Q: What surface does this antibody Fv cover on its target, a DNA-binding protein from Pseudomonadota?

The target sequence, possibly a single domain, is: MDIPTYITLSEARNELSSIGVVLSDRQIKRAADKDAQGKRKLPFFVDPLTGTLKIEKGALVAAYRKLQVEAENNLQE

The starting Fv is: VH: EVTLKESGPALVKPTQTLTLTCTFSGFPLNANFLLIGWIRQPPGKALEWLANIAANDEKYYNPSLKNRLTISKDTSKNQVVLTMTNMDPVDTATYYCAKALMGDLDVWGQGTMVTVSS VL: DIQMTQSPSSLSASVGDRVTITCLASEDVDYHLAWYQQKPGKAPKLLIYAIRYLDSGVPSRFSGSGSGTDYTLTISSLQPEDFATYYCQQSRSYPWTFGGGTKVEIK

Structure prediction before any mutation:
Amino acid sequence: MDIPTYITLSEARNELSSIGVVLSDRQIKRAADKDAQGKRKLPFFVDPLTGTLKIEKGALVAAYRKLQVEAENNLQE
Amino acid sequence: EVTLKESGPALVKPTQTLTLTCTFSGFPLNANFLLIGWIRQPPGKALEWLANIAANDEKYYNPSLKNRLTISKDTSKNQVVLTMTNMDPVDTATYYCAKALMGDLDVWGQGTMVTVSS
Amino acid sequence: DIQMTQSPSSLSASVGDRVTITCLASEDVDYHLAWYQQKPGKAPKLLIYAIRYLDSGVPSRFSGSGSGTDYTLTISSLQPEDFATYYCQQSRSYPWTFGGGTKVEIK
Repeated sequence: MDIPTYITLSEARNELSSIGVVLSDRQIKRAADKDAQGKRKLPFFVDPLTGTLKIEKGALVAAYRKLQVEAENNLQE
Repeated sequence: EVTLKESGPALVKPTQTLTLTCTFSGFPLNANFLLIGWIRQPPGKALEWLANIAANDEKYYNPSLKNRLTISKDTSKNQVVLTMTNMDPVDTATYYCAKALMGDLDVWGQGTMVTVSS
Repeated sequence: DIQMTQSPSSLSASVGDRVTITCLASEDVDYHLAWYQQKPGKAPKLLIYAIRYLDSGVPSRFSGSGSGTDYTLTISSLQPEDFATYYCQQSRSYPWTFGGGTKVEIK
């Protein structure tokens, strides 16, 4: 059985730091909040039971990995 | 395109020191979630992780090799160097360098076969 | 050290079969679990990272699942090009470790 783990903004910041992505509280919050088009840079959602932002651990890492791969591909033209 | 290529001797005598060079291209080694690692595979056997080096020069070694390993980088040449001392016939293997992205070895070199014999 | 025990060590299957390979970690590896494919004479190729996410260009017949210590790679309909050796790998803690491999052969 595949059981996902959902973490808070603070836990997400700590998780990214452990893999070498260092963000401030403001930076992680900005990435988690909706922009002017209603989109979030990272796949956070509002937990309906607590009203707080949550993200699945694997999705957090996958989102950053995809951005890095995309940046590498842009260097190749 | 991201590429890595291993270079070094194909034959090493027991007790000698092996020096392998990984030349990489297609990405800058510029963030701590990017590492270059070395992995070996004896003929017909499983993969064994050896060492990693990060952009900030942090280094990680497999403790089973009892300080026989040294890893270093020259960012001006896009090179990472692995040195392994006191080679023994059991160290005969294909040696790979690979790019690690957040713990995943996402691009590998083609490997270089190193034989240790008299 | 986290030991990765992979099973089976080999299997024979026919084109079109569903293949399941398991990897048991000696400790919880969280999401730090990857799968690699290796064909004879070639370097390993990343298939799946973070338990279940396919690397770019990997066919959708490959899937990963699991949590904690028990992980599975599934090939939903085996193709001729899938005959290879498969490795799991954890990066939760150093030293990084691989499973012993599973060789998938034509029946």

A: It covers a mostly helical face, where a hydrophobic patch lies among charged side chains. Every structure and binding outcome here comes from computation rather than experiment.

The patch includes Ile19, Val21, Val61 and Tyr64, with Glu15, Lys57, Arg65 and Glu72 among the charges around it. Target residues have no prefix, while H: and L: mark the binder's heavy and light chains, each numbered sequentially.

Q: Trial 1 changes L:Asp55 to Glu in CDR-L2, where the aspartate forms a salt bridge with Arg65. Does the extra length matter?

A: Predicted affinity holds about level, so the start remains the incumbent, the best design so far. Glutamate makes the same bridge, which suggests that either acid can reach.

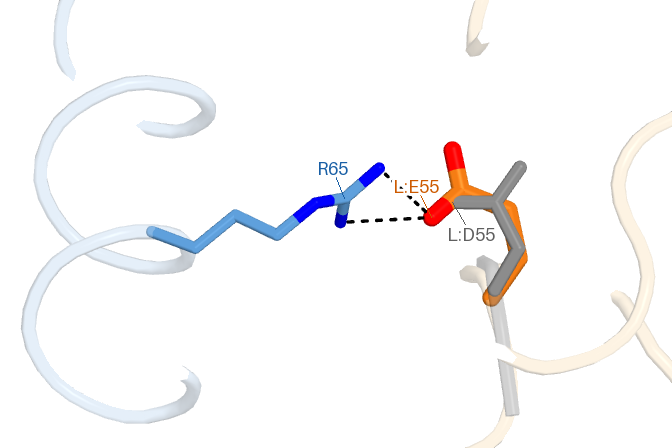
L:Asp55 to Glu beside Arg65, with the old side chain gray, the new one orange and the target blue. Only one of the repeated predictions is pictured each time, with dashes for its possible hydrogen bonds; the discussion ignores those that don't recur across predictions.

Q: Trial 2 changes H:Met102 to Leu, H:Gly103 to Leu and H:Asp104 to Thr in CDR-H3. The methionine lies against Ile19, Tyr64 and Arg65, the glycine has no consistent partner, and the aspartate pairs with Arg65. What happens?

A: The variant ranks better and becomes the incumbent. H:Leu102 keeps the methionine's partners and adds Val61, H:Leu103 reaches Ile19, and H:Thr104 gives up the salt bridge. Elsewhere, L:Tyr53 gains a hydrogen bond to Glu56 and H:Asn32 leaves Gly20. Fuller coverage of the hydrophobic patch may outweigh the lost charge pair, though this trial cannot credit any single change.

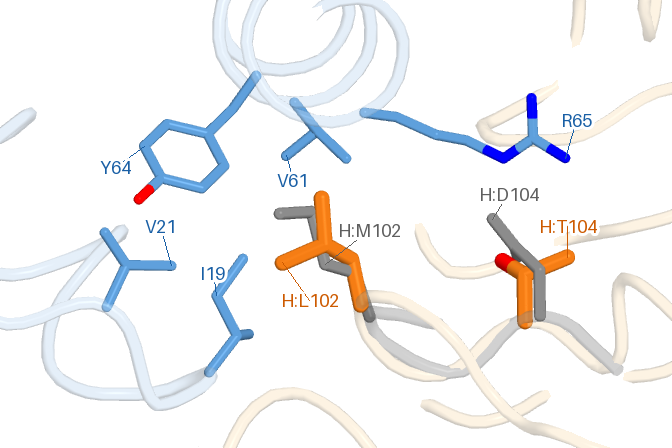
H:Met102 to Leu and H:Asp104 to Thr, with Ile19, Val61, Tyr64 and Arg65.

Q: In trial 3, the change is L:Tyr31 to Arg. This CDR-L1 tyrosine hydrogen-bonds to Glu15 and rests against it, Lys57 and Val61. How does arginine fare?

A: It ranks far worse. The Fv can no longer be placed reliably on the target, so its new contacts are unknown. Arginine could in principle pair with Glu15, but it removes the aromatic ring and may bring positive charge too near Lys57.

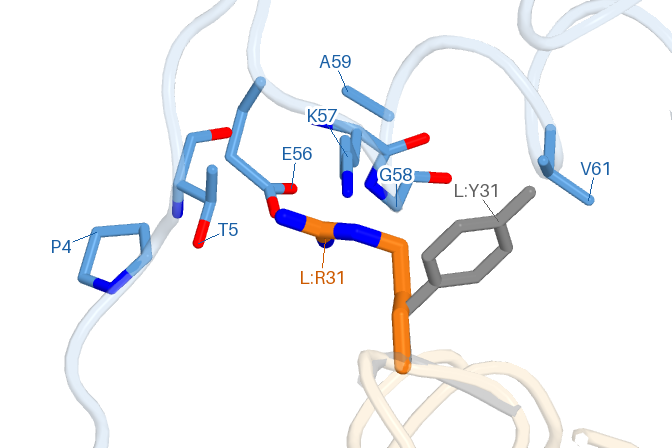
L:Tyr31 to Arg, overlaid on the incumbent's pose near Glu56, Lys57, Gly58 and Val61.

Q: Next door, trial 4 changes L:His32 to Lys. The histidine only grazes Glu15 and Ile19. What is the result?

A: Predicted affinity rises, and the lysine is carried forward. It forms a salt bridge with Glu15, while H:Asn32 regains Gly20. Being longer and more reliably charged than histidine, lysine probably turns a marginal contact into a useful one.

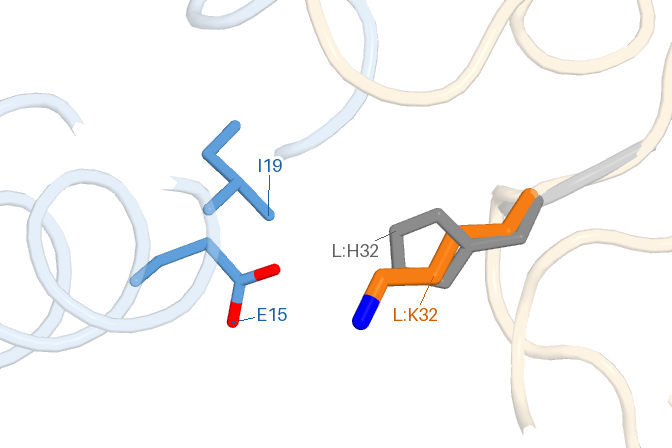
L:His32 to Lys, with Glu15 and Ile19.

Q: Trial 5 changes H:Leu102 to Met, restoring the starting residue. The leucine touches Ile19, Val61, Tyr64 and Arg65. How do they compare?

A: They rank about the same, and leucine stays. Methionine covers those residues plus Val21, so either hydrophobic side chain seems to fit. This suggests that the gain in trial 2 owes more to the changes at H:103 and H:104.

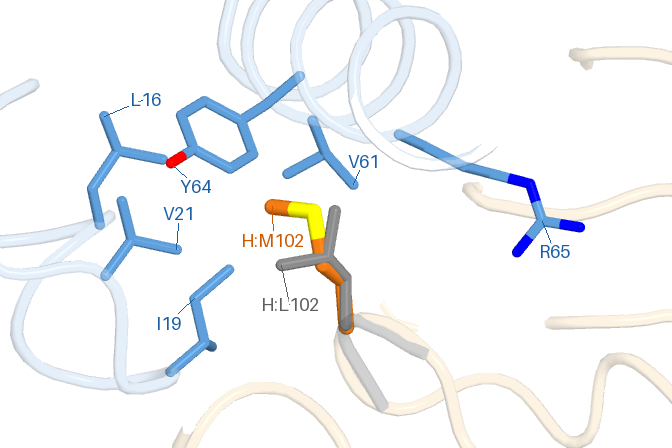
H:Leu102 to Met among Ile19, Val21, Val61, Tyr64 and Arg65.

Q: What about trial 6, H:Asp106 to Tyr? That CDR-H3 aspartate makes a salt bridge with Arg65.

A: Predicted affinity falls sharply. Tyrosine hydrogen-bonds to Glu72, but the bridge is gone. H:Asn32 and H:Phe33 also lose Gly20, and L:Tyr53 loses its bond to Glu56. A neutral hydrogen bond is probably a poor trade for this charge pair, and the bulky ring may shift the wider interface.

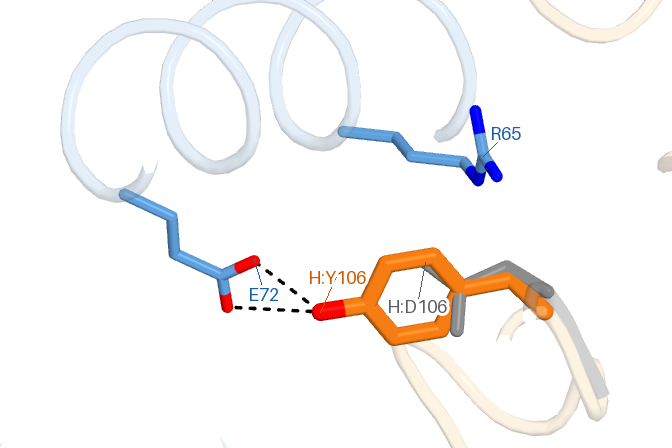
H:Asp106 to Tyr, with Arg65 and Glu72.

Q: Trial 7 changes H:Leu101 to Val, where the CDR-H3 leucine lies against Arg65 and Gln68. What does a smaller side chain do?

A: This variant ranks far worse. Valine only brushes Arg65, Gln68 and Glu72. L:Tyr31 picks up Gly58, while the bond from L:Tyr53 to Glu56 disappears. Long polar side chains offer their carbon stems as packing surfaces, and valine seems too short to use them.

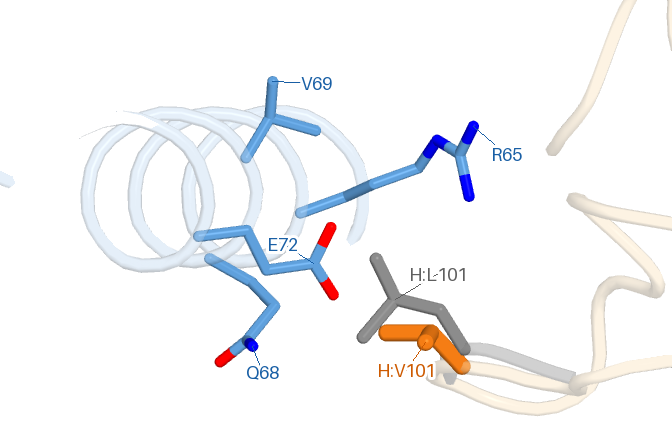
H:Leu101 to Val, facing Arg65, Gln68, Val69 and Glu72.

Q: Trial 8 changes the same H:Leu101 to Gln, again opposite Arg65 and Gln68. And the outcome?

A: Predicted affinity falls, though less than with valine. Glutamine keeps contact with Gln68 and hydrogen-bonds to Arg65 instead of packing against it, and H:Phe27 loses Glu72. Together, the two substitutions suggest that this position needs both reach and a nonpolar surface.

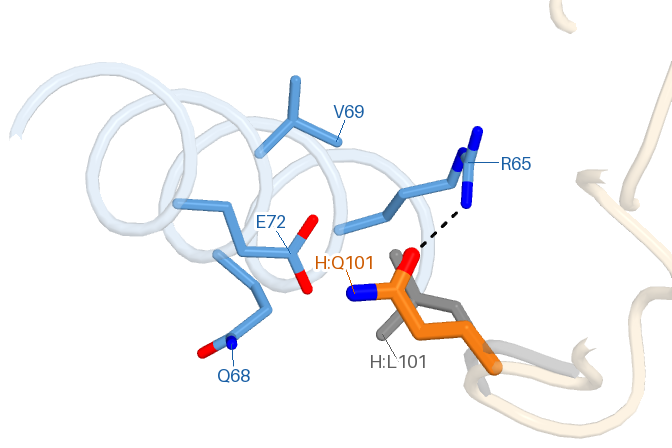
H:Leu101 to Gln, facing Arg65, Gln68, Val69 and Glu72.

Q: Trial 9 combines H:Gly26 to Glu, H:Lys99 to Asn and L:Tyr31 to Thr. The CDR-H1 glycine bonds to Gln76 through its backbone, the CDR-H3 lysine pairs with Glu72, and the tyrosine meets Glu15, Lys57 and Val61. How does the set rank?

A: Far worse than the incumbent, with a binding arrangement too uncertain to describe. Losing both a salt bridge and an aromatic contact is a plausible cause, but the effects of the three changes cannot be separated.

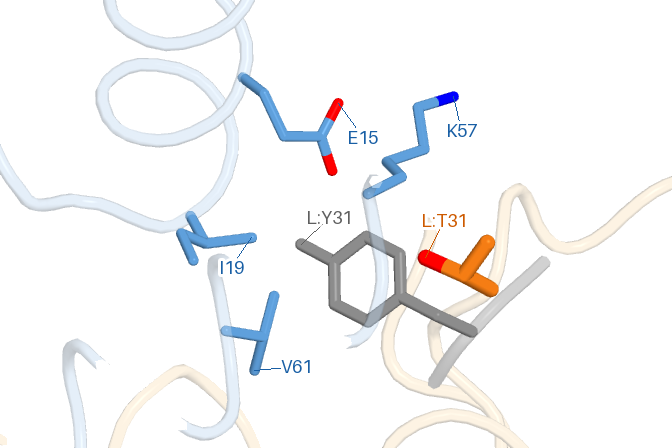
L:Tyr31 to Thr, with Glu15, Ile19, Lys57 and Val61.

Q: Trial 10 changes H:Leu103 to Pro, at the CDR-H3 position that leans on Ile19. What follows?

A: The design ranks worse. Proline loses Ile19 and scarcely reaches Val61. H:Thr104 gains a hydrogen bond to Arg65, but H:Leu102 loses Val61 and Tyr64, and H:Phe33 also loses a contact with Tyr64. Proline's constrained backbone may reshape the loop and draw its neighbours off the patch.

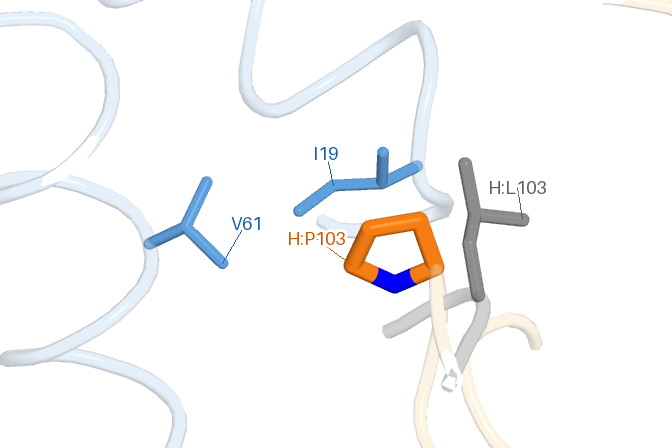
H:Leu103 to Pro, with Ile19 and Val61.

Q: Trial 11 alters CDR-H1 with H:Pro28 to Leu, H:Asn32 to Arg and H:Phe33 to Tyr. The proline skims Leu75, the asparagine touches Gly20, and the phenylalanine covers Gly20, Val21, Tyr64 and Gln68. Where does that land?

A: About level with the incumbent, so none of these is kept. H:Leu28 settles against Leu75, H:Arg32 still touches Gly20, and H:Tyr33 retains the ring's contacts while adding a hydrogen bond to Gln68. The contacts alone do not explain why these additions bring no gain.

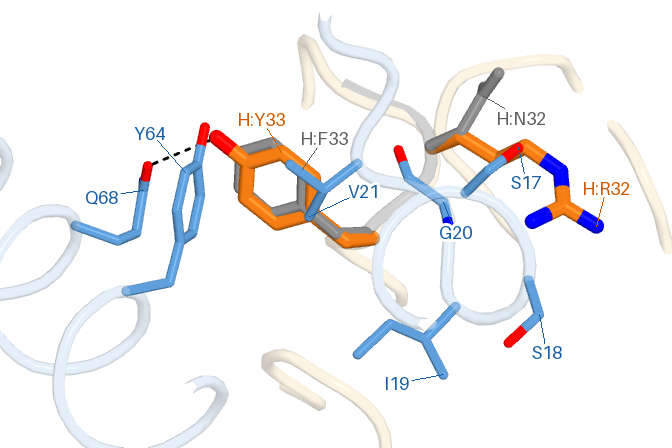
H:Phe33 to Tyr and H:Asn32 to Arg near Gly20, Val21, Tyr64 and Gln68.

Q: Trial 12 changes H:Leu29 to Phe, at a CDR-H1 position with no lasting target contact. Is there an effect?

A: Predicted affinity is essentially unchanged, and leucine remains. Phenylalanine finds no partner on the target either, which may be why it is tolerated. H:Phe27 loses Glu72 and L:Tyr53 loses its bond to Glu56, apparently at little cost.

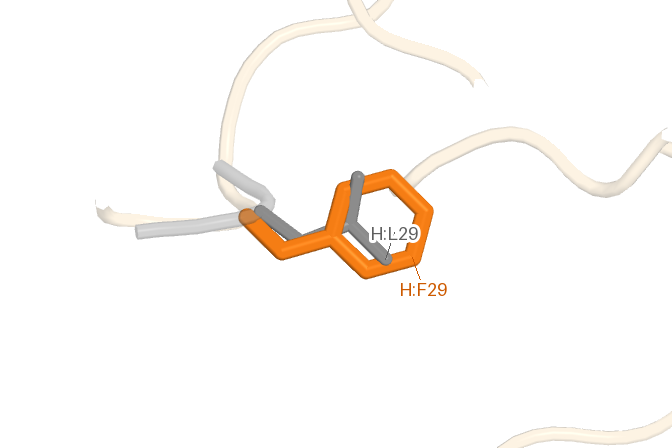
H:Leu29 to Phe, with no target residue near enough to draw.

Q: Trial 13 changes L:Asp30 to Trp in CDR-L1. The aspartate lies against Lys57 and forms a salt bridge with it, but also sits near the like-charged Glu15. Which way does it go?

A: It ranks worse. Tryptophan still contacts Lys57, and H:Val2 gains contact with Glu72, but the charge pair is lost. The attraction to Lys57 seems to matter more than any repulsion from Glu15.

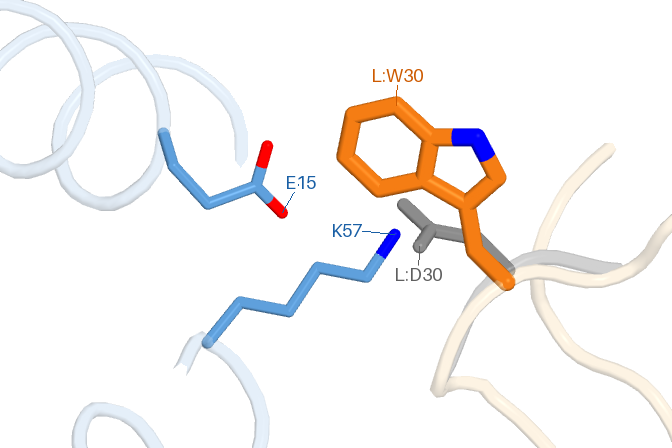
L:Asp30 to Trp, with Glu15 and Lys57.

Q: Trial 14 takes H:Phe33 to Tyr alone, at the ring covering Gly20, Val21, Tyr64 and Gln68. What does it do by itself?

A: The ranking hardly moves, and the incumbent keeps phenylalanine. Tyrosine again preserves the packing and bonds to Gln68. That bond may only repay the cost of taking the hydroxyl out of water.

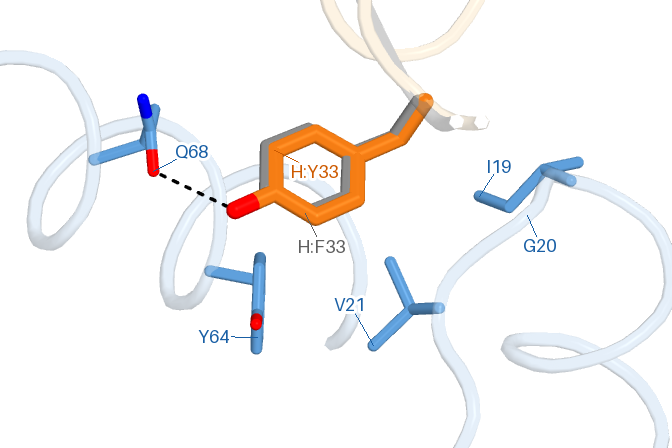
H:Phe33 to Tyr among Ile19, Gly20, Val21, Tyr64 and Gln68.

Q: Trial 15 joins H:Asp106 to Tyr with L:Tyr53 to Phe and L:Asp55 to Gly. Both aspartates pair with Arg65. The CDR-L2 tyrosine rests on Gly58 and Ala62, and hydrogen-bonds to Glu56 and the Ala59 backbone. What is predicted?

A: A steep fall in predicted affinity, with no dependable model of the complex. The changes remove two acidic partners of Arg65 and a hydrogen-bonding hydroxyl. Since H:Asp106 to Tyr ranks far worse alone, it could account for the drop, and the cost of the other two remains unknown.

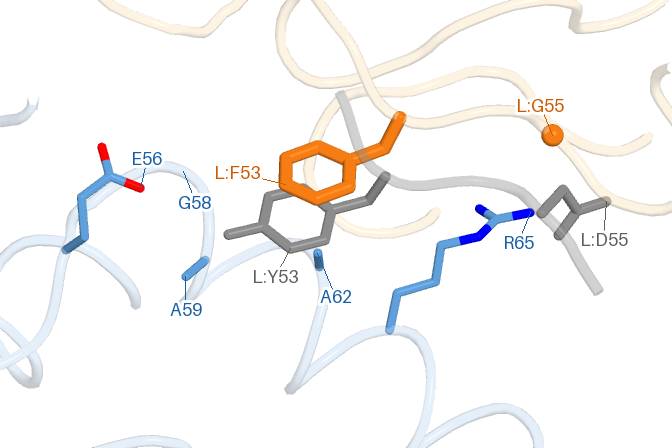
L:Tyr53 to Phe and L:Asp55 to Gly, with Glu56, Gly58, Ala59, Ala62 and Arg65.

Q: Trial 16 changes L:Tyr49 to Ile, a framework position whose ring sits against Ala62 and Arg65. How does that compare?

A: It ranks better and becomes the incumbent. Isoleucine keeps Arg65 and lets go of Ala62, while L:Tyr31 and L:Ala50 both gain contact with Gly58. The smaller side chain may let the light chain settle closer to the helix, where glycine leaves room for a near approach.

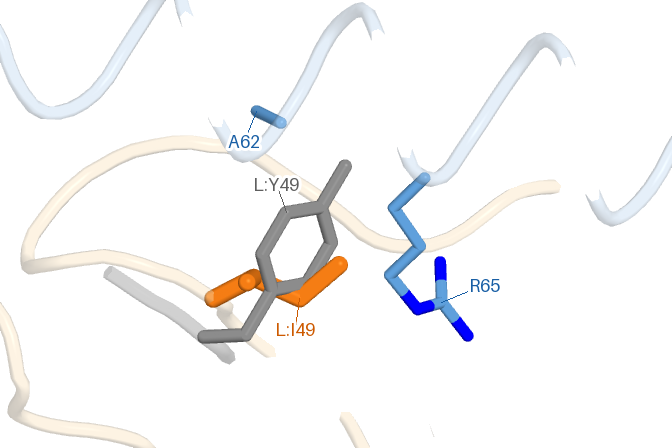
L:Tyr49 to Ile, with Ala62 and Arg65.

Q: Which design ranks highest overall?

A: The incumbent from trial 16, which ranks far better than the start and has a confidently predicted interface. It carries H:Met102 to Leu, H:Gly103 to Leu, H:Asp104 to Thr, L:His32 to Lys and L:Tyr49 to Ile.

Its sequence is: VH: EVTLKESGPALVKPTQTLTLTCTFSGFPLNANFLLIGWIRQPPGKALEWLANIAANDEKYYNPSLKNRLTISKDTSKNQVVLTMTNMDPVDTATYYCAKALLLTLDVWGQGTMVTVSS VL: DIQMTQSPSSLSASVGDRVTITCLASEDVDYKLAWYQQKPGKAPKLLIIAIRYLDSGVPSRFSGSGSGTDYTLTISSLQPEDFATYYCQQSRSYPWTFGGGTKVEIK

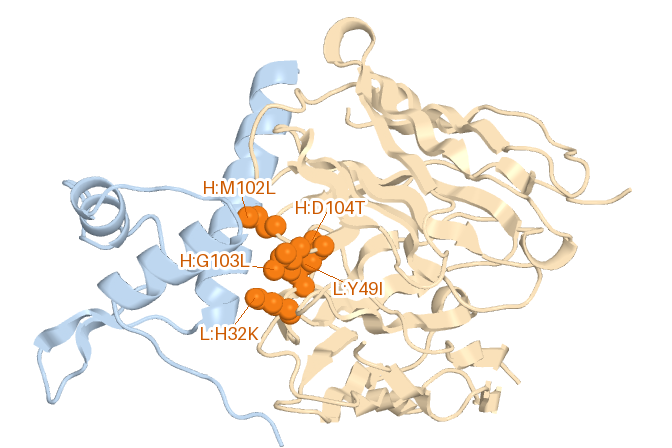
The whole final complex, with the target pale blue, the binder pale orange and side chains that differ from the start as orange spheres.

Q: So what does this target want from a binder?

A: The predictions favor nonpolar cover over Ile19, Val21, Val61 and Tyr64, with leucine or methionine at H:102, leucine at H:103, and phenylalanine or tyrosine at H:33. Against Arg65, they favor leucine at H:101 and isoleucine over tyrosine at L:49.

Around that core, they favor matched charges: L:Lys32 for Glu15, L:Asp30 for Lys57, and H:Asp106 plus either acid at L:55 for Arg65. Tyrosine suits L:31, where it offers both a ring and a hydrogen bond. The best design also pairs H:Lys99 with Glu72, pairs L:Arg52 with Asp2 and Glu56, and lays L:Tyr53 along the helix, though no trial isolates these.

The changes to avoid are a shorter or polar side chain at H:101, proline at H:103, arginine at L:31, and large aromatics in place of the acids at H:106 and L:30. An added hydrogen bond is not enough to raise predicted affinity in these trials, especially when it comes at the expense of packing or a salt bridge.